Scientist: The target is 2-amino-4-hydroxy-6-hydroxymethyldihydropteridine pyrophosphokinase from Balneolaceae.

Target sequence: MDTVIIAAGSNLGDRHDYLKKAGKFLSELSEGIVKKSSIWESEPVGDAKYTFLNSAILIETTRKPDELLNLLKDFERKCGREKDPQRWGPRVLDLDIIGFGDLVIDRETLIIPHPEYHRRLFVLCPMMEIIPEWTDPRNQKGLREIVGKAPEIEIKKTDLRW

Starting minibinder: QSFDPLELEPGLSFEESLDKKYQENKGNKEFIEYIANSADYLKIRLYFYPYLPGVDKKELKKFFEDTLKVVKDPKNKKLIEKQYKKYFQ

Modelled complex:
């Protein structure tokens, strides 16, 4: 059984409601522990009009990484994500596998730990809440060092629950 | 005695552990110097301290001012000043 770190984000539609739905779905996937972060709010990036809401969760699973990825992708689709250019289509929910036990996976379809998490305070701040002793299996760096090197962004903790 | 704010206390959450460490050490000169000059954790403390359950805003403002008096690294100083303006002005 492996402990998995999943990041959730939403910047369109009823962002809080999408995160609550994701929280219920991800909690039901767990075969053991469930540990949820607070919801964090960050400023829009690029042409986005709305702030991002971001959170993270720890779950335990006997599923393989590809099986879990497929379940996450299916849930994202059910939440009505569209394929249109970002300007024209809503991206209502993103779910990302950040870490999966001590696995290091470098495949075209799946990279674990997630290749960009170390640059994203909107992932790292939730991770500090739920797994502050996290060590990246790829390079053995601890979470506190990773946060210290991440680019600064406008971000704040909210009182929203999920 | 360790000043490491990420040293978790048994039976406490991450935020509760941070709050306890802050409350126990907020007037301690060595802690203030450690916090002001610890590059690896400065962002975490700046982002989490304003939201700790036991934090008095006036006390936190003074704590930030005290860190500015002892900060040595120019990058740390700029970051503390930016967050001070954001939270207290």
């Amino acid at each position: 059984m492996d402990t998995v770190i999943i990041a959730a984000g939403s910047n369109l539609g009823d962002r809080h409601d999408y995160l609550k739905k994701a929280g219920k779905f991800l909690s039901e996937l767990s075969e053991g522990i469930v540990k949820k972060s607070s919801i964090w709010e960050s400023e829009p990036v690029g042409d986005a009009k709305y702030t991002f809401l971001n959170s993270a969760i720890l779950i335990e699973t006997t599923r393989k990484p590809d099986e879990l990825l497929n379940l996450l992708k299916d849930f994202e689709r059910k939440c009505g994500r569209e394929k249109d250019p970002q300007r024209w289509g809503p991206r209502v929910l993103d779910l990302d596998i950040i870490g999966f036990g001590d696995l290091v996976i470098d495949r075209e379809t799946l990279i674990i730990p997630h290749p960009e998490y170390h640059r994203r305070l909107f992932v790292l701040c939730p991770m500090m809440e739920i797994i502050p002793e996290w060590t990246d299996p790829r390079n053995q760096k601890g979470l506190r060092e990773i946060v210290g090197k991440a680019p600064e962004i406008e971000i704040k903790k909210t009182d929203l629950r999920w | 005695q360790s000043f490491d704010p990420l040293e978790l206390e048994p039976g406490l959450s991450f935020e509760e552990s941070l709050d306890k460490k802050y409350q126990e050490n907020k007037g301690n000169k060595e802690f203030i110097e450690y916090i002001a000059n610890s590059a690896d954790y400065l962002k975490i403390r700046l982002y989490f301290y304003p939201y700790l359950p036991g934090v008095d805003k006036k006390e936190l403002k003074k704590f930030f001012e005290d860190t500015l008096k002892v900060v040595k690294d120019p990058k740390n100083k700029k970051l503390i000043e930016k967050q001070y303006k954001k939270y207290f002005q």

Every structure and outcome here is a computed prediction, not a measurement.

What comes of changing the binder's leucine 8 to tyrosine, glutamate 15 to tyrosine and phenylalanine 48 to leucine?

Colleague: The predicted effect is strongly negative. In the starting design, Phe48 on helix 3 lies against the target's Trp40, Cys125, Met128 and Glu129, and a smaller leucine may underfill that patch. But the variant has no reliable placement on the target, and any of the three replacements could be responsible.

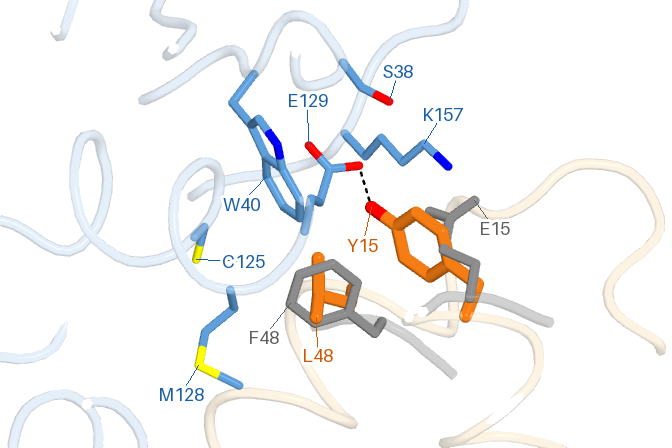
Phenylalanine 48 to leucine and glutamate 15 to tyrosine, with old side chains gray, new ones orange, and target residues including Trp40, Met128 and Glu129 blue. Each close-up shows one of several predicted models, with close polar atoms joined by dashes; the discussion ignores those that don't recur across predictions.

Scientist: And leucine 8 to tyrosine, serine 17 to glutamate and phenylalanine 48 to isoleucine?

Colleague: Here the predicted effect is negative, and the binding geometry is uncertain. Originally, loop residue Leu8 touches target Pro132, while Ser17 has no lasting partner. Isoleucine, like leucine, is hydrophobic but lacks Phe48's broad ring, which may matter, though both designs also alter position 8.

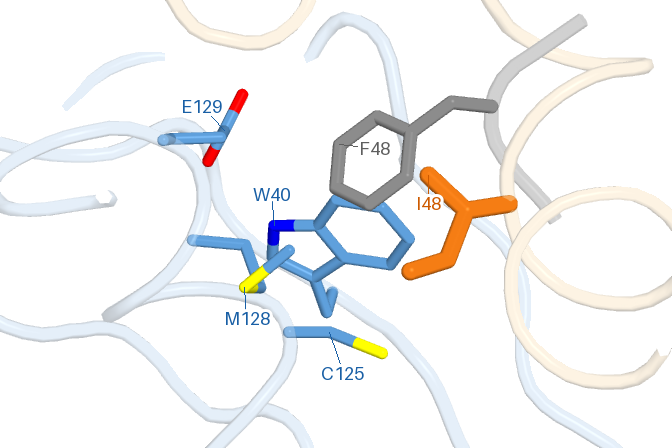
Phenylalanine 48 to isoleucine beside target Trp40, Cys125, Met128 and Glu129.

Scientist: What about aspartate 4 to glutamate, lysine 43 to valine and isoleucine 44 to tyrosine?

Colleague: That design has a strongly negative predicted effect, with no dependable pose. Asp4 starts in a salt bridge with target Arg144. On helix 3, Lys43 hydrogen-bonds to the target's Ala150 backbone, and Ile44 nestles against its Met128, Arg144 and Val147. Valine's side chain cannot make that bond, and tyrosine may be too bulky for Ile44's place.

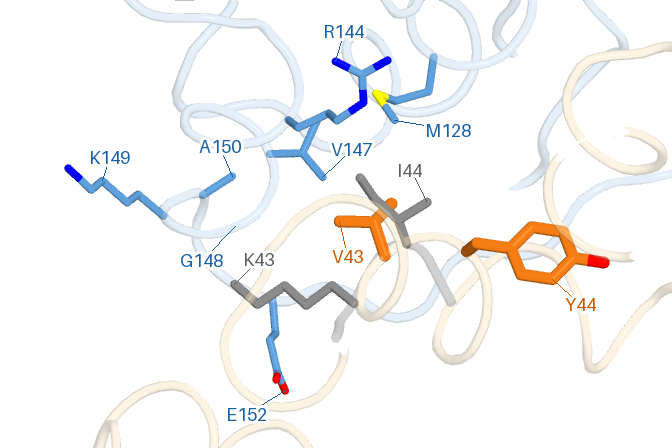
Lysine 43 to valine and isoleucine 44 to tyrosine near target Met128, Arg144, Val147 and Ala150.

Scientist: How about phenylalanine 14 to methionine with lysine 43 to glutamate?

Colleague: Strongly negative in the prediction, which leaves the complex unresolved. Phe14 on helix 1 covers target Met128, Glu129 and Pro132, perhaps better than flexible methionine can. Glutamate at 43, like valine, cannot donate lysine's hydrogen bond. Either loss could account for the result.

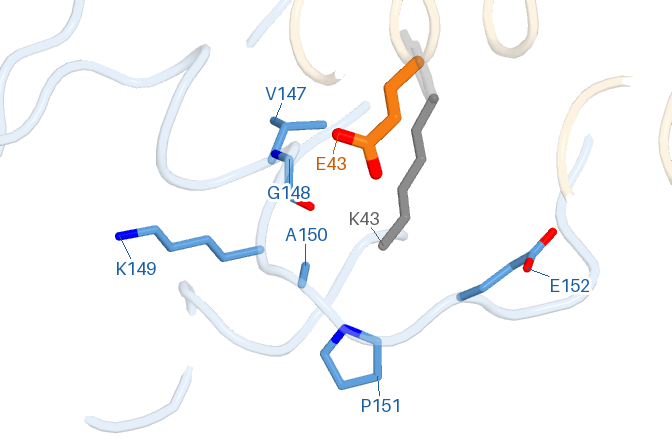
Lysine 43 to glutamate, overlaid on the earlier pose near target Ala150 and Glu152.

Scientist: Suppose we change phenylalanine 14 to arginine and leucine 79 to glutamate?

Colleague: Again the predicted effect is strongly negative, so the starting design remains the running best. Leu79 on helix 5 rests against target Glu152, where a glutamate could be repelled, and arginine puts a charge in place of Phe14's nonpolar ring. Without a trustworthy pose, both explanations are inferences.

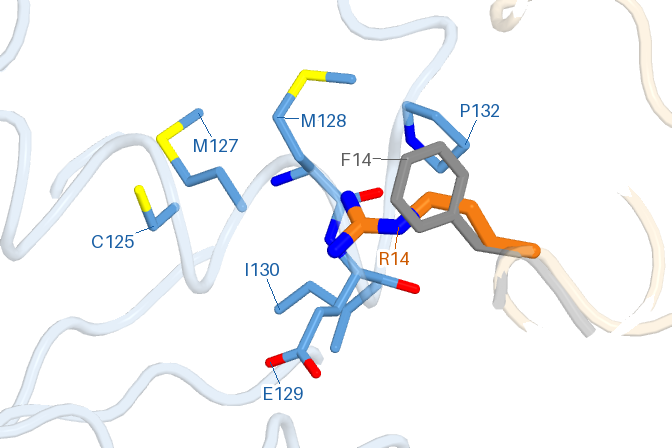
Phenylalanine 14 to arginine, overlaid on the earlier pose by target Met128, Glu129 and Pro132.

Scientist: What about glutamate 7 to threonine, glutamate 15 to tyrosine and aspartate 40 to glutamate?

Colleague: The predicted effect is strongly positive, and all three enter the running best. Glu15 on helix 1 forms a salt bridge with target Lys157 but sits near the like-charged Glu129. Tyr15 lies against both and hydrogen-bonds to Glu129, plausibly relieving repulsion. On helix 3, the longer Glu40 reaches target Arg144 and Glu145, which Asp40 only grazes, and forms a salt bridge with the arginine. Position 7 has no steady contact either way.

Elsewhere, binder Tyr51 gains contact with target Trp40 and a hydrogen bond to the Lys157 backbone, while binder Tyr47 loses its bond to target Ile153 and binder Phe48 leaves Glu129. No single replacement can claim the gain.

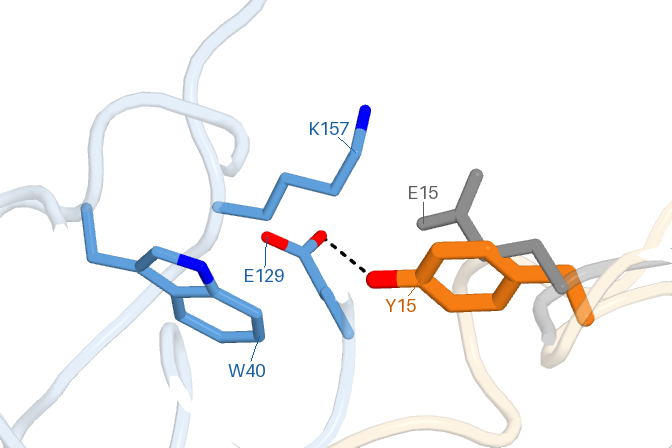
Glutamate 15 to tyrosine among target Trp40, Glu129 and Lys157.

Scientist: From there, what do serine 13 to threonine, tyrosine 15 to glutamate and alanine 39 to serine do?

Colleague: Their predicted effect is strongly negative. Glu15 recovers its salt bridge to target Lys157, along with its uneasy proximity to Glu129. The binder's Glu40 loses its salt bridge, and Tyr51 its new contacts. Since positions 13 and 39 hardly engage the target before or after, this points toward Tyr15 being valuable, without isolating it.

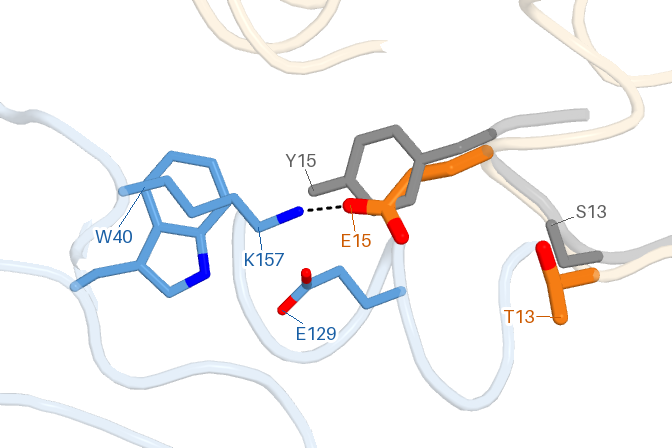
Tyrosine 15 to glutamate and serine 13 to threonine, with target Trp40, Glu129 and Lys157.

Scientist: And leucine 8 to tyrosine with lysine 29 to proline?

Colleague: This pair has a positive predicted effect and is carried forward. The contacts don't explain why: Tyr8 gives up leucine's contact with target Pro132, and position 29 on helix 2 has no steady partner in either form. Tyr8 can evidently be tolerated, which casts more suspicion on the earlier Phe48 replacements.

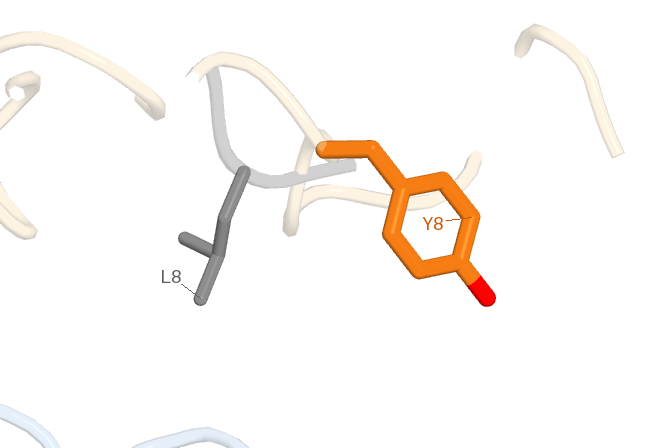
Leucine 8 to tyrosine, with the old binder overlaid on the new pose and no target residue close enough to draw.

Scientist: What happens with leucine 12 to glutamate and lysine 82 to arginine?

Colleague: The predicted effect is negative, despite added contacts. On helix 5, Arg82 forms a salt bridge with target Glu154, which lysine only brushes. The binder's Tyr8 and Tyr41 also pick up interactions with target Pro132 and Arg144, respectively. Loop position 12 stays off the interface, so the contacts leave the decline unexplained.

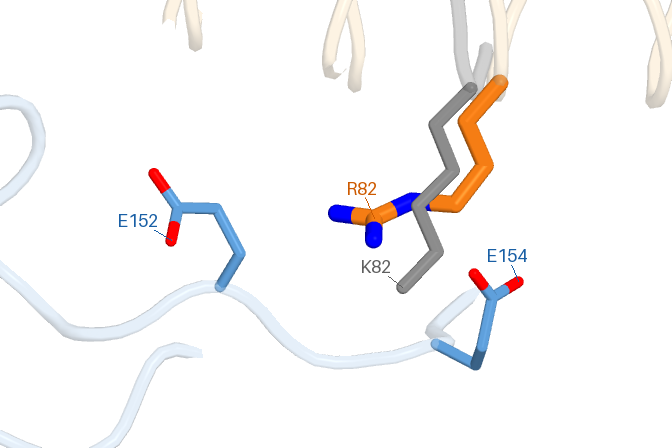
Lysine 82 to arginine beside target Glu152 and Glu154.

Scientist: How do glutamine 1 to methionine, glutamate 30 to lysine and lysine 86 to methionine fare?

Colleague: They come out negative in the prediction. Lys86 on helix 5 pairs with target Glu154 and hydrogen-bonds to the Ile155 backbone. Uncharged methionine does neither and merely skims Glu154. That seems the likeliest cause, as positions 1 and 30 make no lasting contact.

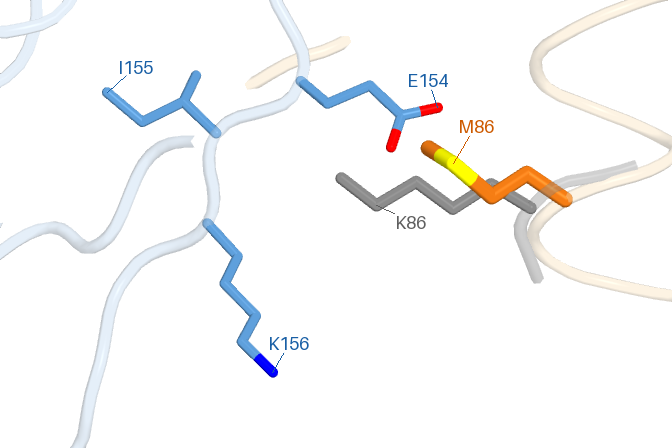
Lysine 86 to methionine near target Glu154, Ile155 and Lys156.

Scientist: What about aspartate 4 to lysine, leucine 6 to phenylalanine and isoleucine 44 to valine?

Colleague: The predicted effect is about neutral, and the running best stands. In the binder's opening loop, position 4 loses its salt bridge to target Arg144, and position 6 its contact with target Pro132. Val44 still meets the target's Met128 and Arg144, suggesting that a smaller side chain with isoleucine's branching fits. New contacts, including binder Tyr47 against target Val147, may offset the losses.

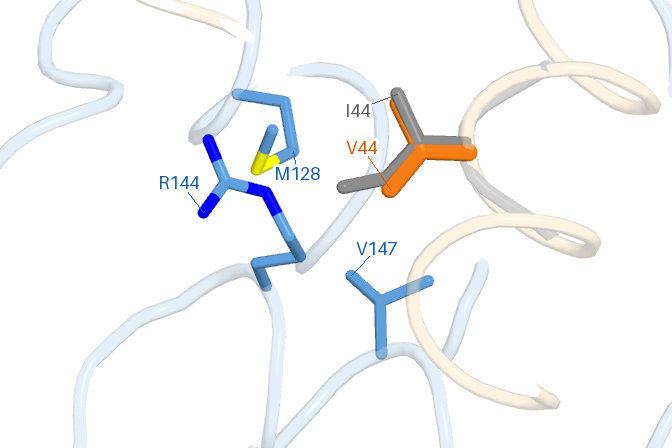
Isoleucine 44 to valine with target Met128, Arg144 and Val147.

Scientist: And asparagine 37 to aspartate with glutamine 83 to phenylalanine?

Colleague: A strongly negative effect is predicted, and the binder cannot be placed with confidence. Neither Asn37 on helix 2 nor Gln83 on helix 5 holds on to the target in the running best, so the contacts offer no explanation.

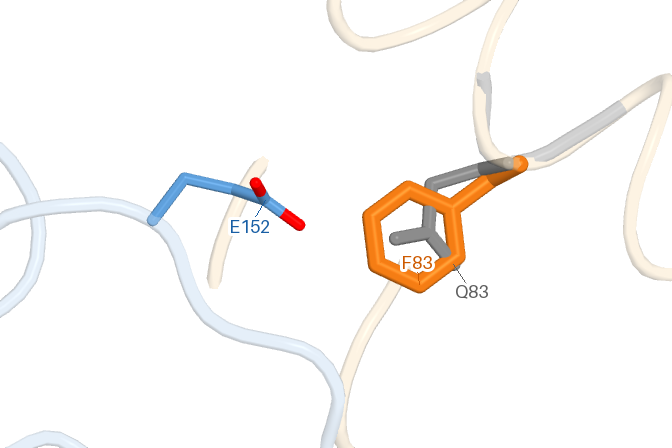
Glutamine 83 to phenylalanine, overlaid on the earlier pose near target Glu152.

Scientist: What follows from phenylalanine 14 to glutamate and tyrosine 51 to arginine?

Colleague: The predicted effect is strongly negative, with no credible pose. Both replacements remove an aromatic ring and risk charge repulsion: Glu14 would face target Glu129, while Arg51 would sit by target Lys157, where the loop's tyrosine normally rests. Every design so far lacking Phe14 fares badly, though each carries another replacement too.

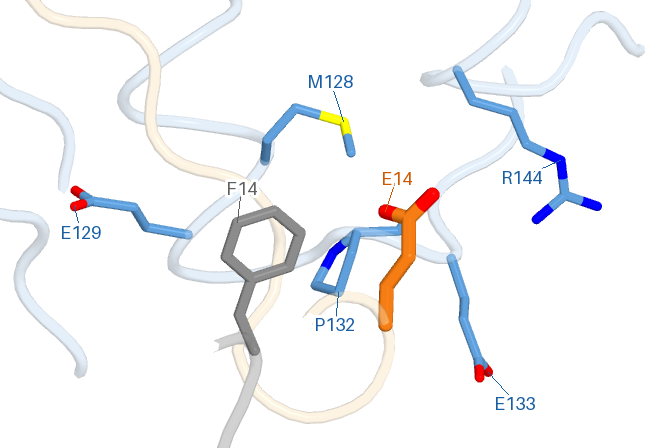
Phenylalanine 14 to glutamate, overlaid on the earlier pose by target Met128, Glu129 and Pro132.

Scientist: Suppose we take tyrosine 15 to arginine, isoleucine 44 to glutamate and lysine 86 to arginine?

Colleague: That too is strongly negative in the prediction, and the new contacts are uncertain. Glu44 would press a charge against the target's hydrophobic Met128, and Arg15 gives up the ring that lies along target Glu129 and Lys157. Arg86 keeps its charge but may not reproduce lysine's bonding geometry.

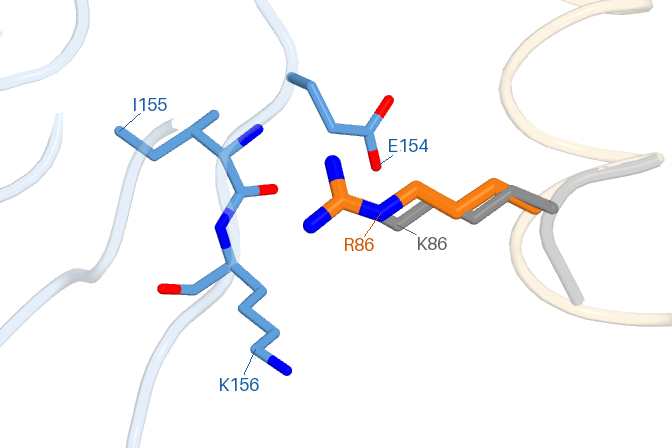
Lysine 86 to arginine, overlaid on the earlier pose near target Glu154, Ile155 and Lys156.

Scientist: How about alanine 39 to leucine and isoleucine 44 to leucine?

Colleague: For this design the predicted effect is strongly negative, with no settled binding geometry. Ala39 on helix 3 just grazes target Gly148, so a larger residue might collide there. Leucine also branches farther from the backbone than isoleucine or valine, and at 44 it may fit target Met128 poorly. The two possibilities can't be separated.

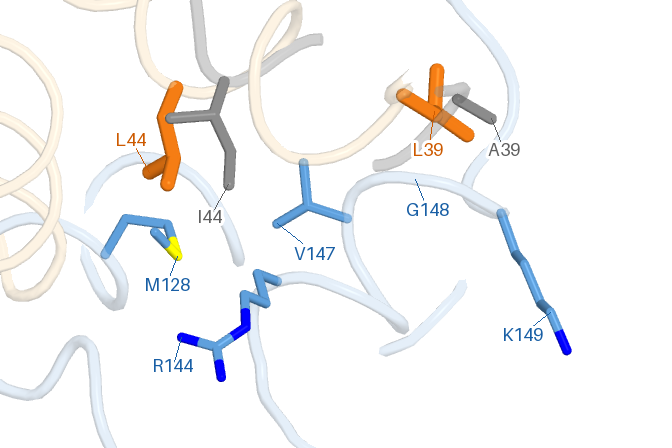
Isoleucine 44 to leucine and alanine 39 to leucine, overlaid on the earlier pose by target Met128, Arg144 and Gly148.

Scientist: What about aspartate 4 to valine and lysine 82 to tryptophan?

Colleague: The predicted effect is positive, and both join the running best. Where Lys82 scarcely reaches target Glu154, Trp82 spreads across Glu152, Ile153 and Glu154. Val4 gives up the salt bridge to target Arg144, which also loses contact with binder Ile44 but gains a hydrogen bond from binder Tyr41. Tyr8 meets target Pro132 as well. The broad ring may suit this stretch better than lysine or arginine, although no design changes position 82 alone.

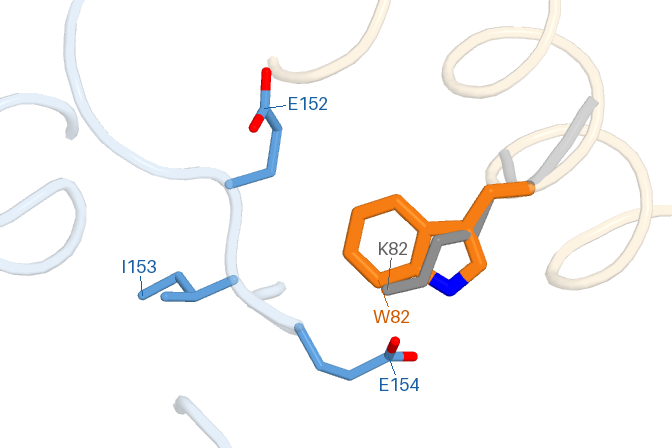
Lysine 82 to tryptophan alongside target Glu152, Ile153 and Glu154.

Scientist: And proline 5 to alanine with serine 13 to aspartate?

Colleague: Their predicted effect is negative, so neither is kept. Both are loop positions without steady target contacts before or after. Losing proline might loosen the loop, but the interface itself gives no reason.

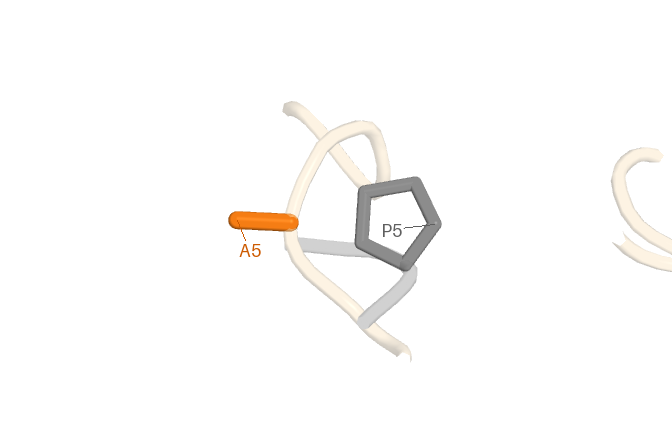
Proline 5 to alanine, with the old binder overlaid on the new pose and no target residue close enough to draw.

Scientist: Which design is best overall?

Colleague: The one carrying Val4, Thr7, Tyr8, Tyr15, Pro29, Glu40 and Trp82. It is predicted to be far better than the start, and its interface is modelled with confidence.

Final sequence: QSFVPLTYEPGLSFYESLDKKYQENKGNPEFIEYIANSAEYLKIRLYFYPYLPGVDKKELKKFFEDTLKVVKDPKNKKLIEWQYKKYFQ

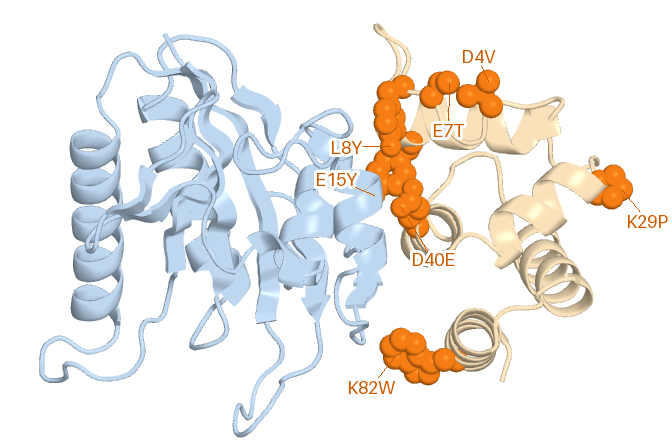
The whole final complex, with the target pale blue, the binder pale orange and side chains that differ from the start as orange spheres.

Scientist: So what does this target want from a binder?

Colleague: The predictions favor a hydrophobic core around target Met128, built from phenylalanine at binder positions 14 and 48 and isoleucine, or perhaps valine, at 44. Aromatic residues extend it: Tyr15 against target Glu129 and Lys157, Tyr47 against target Leu121 and Ile155, Tyr51 against target Trp40 and Lys157, and Trp82 along target Glu152 to Glu154, with Leu79 also meeting Glu152.

They also favor well-placed polar groups. The binder's Glu40 and Tyr41 engage target Arg144, while its Lys43 and Lys86 each hydrogen-bond to the target's backbone and pair with Glu152 and Glu154, respectively.

They disfavor charged or substantially reshaped core residues, an acid next to target Glu129, loss of those lysines and possibly bulk at binder position 39. A salt bridge alone is a poor guide, since designs improve while losing one at position 4 or 15, and another declines while gaining one at 82. Because the replacements always come in groups, each preference for a single position remains an inference.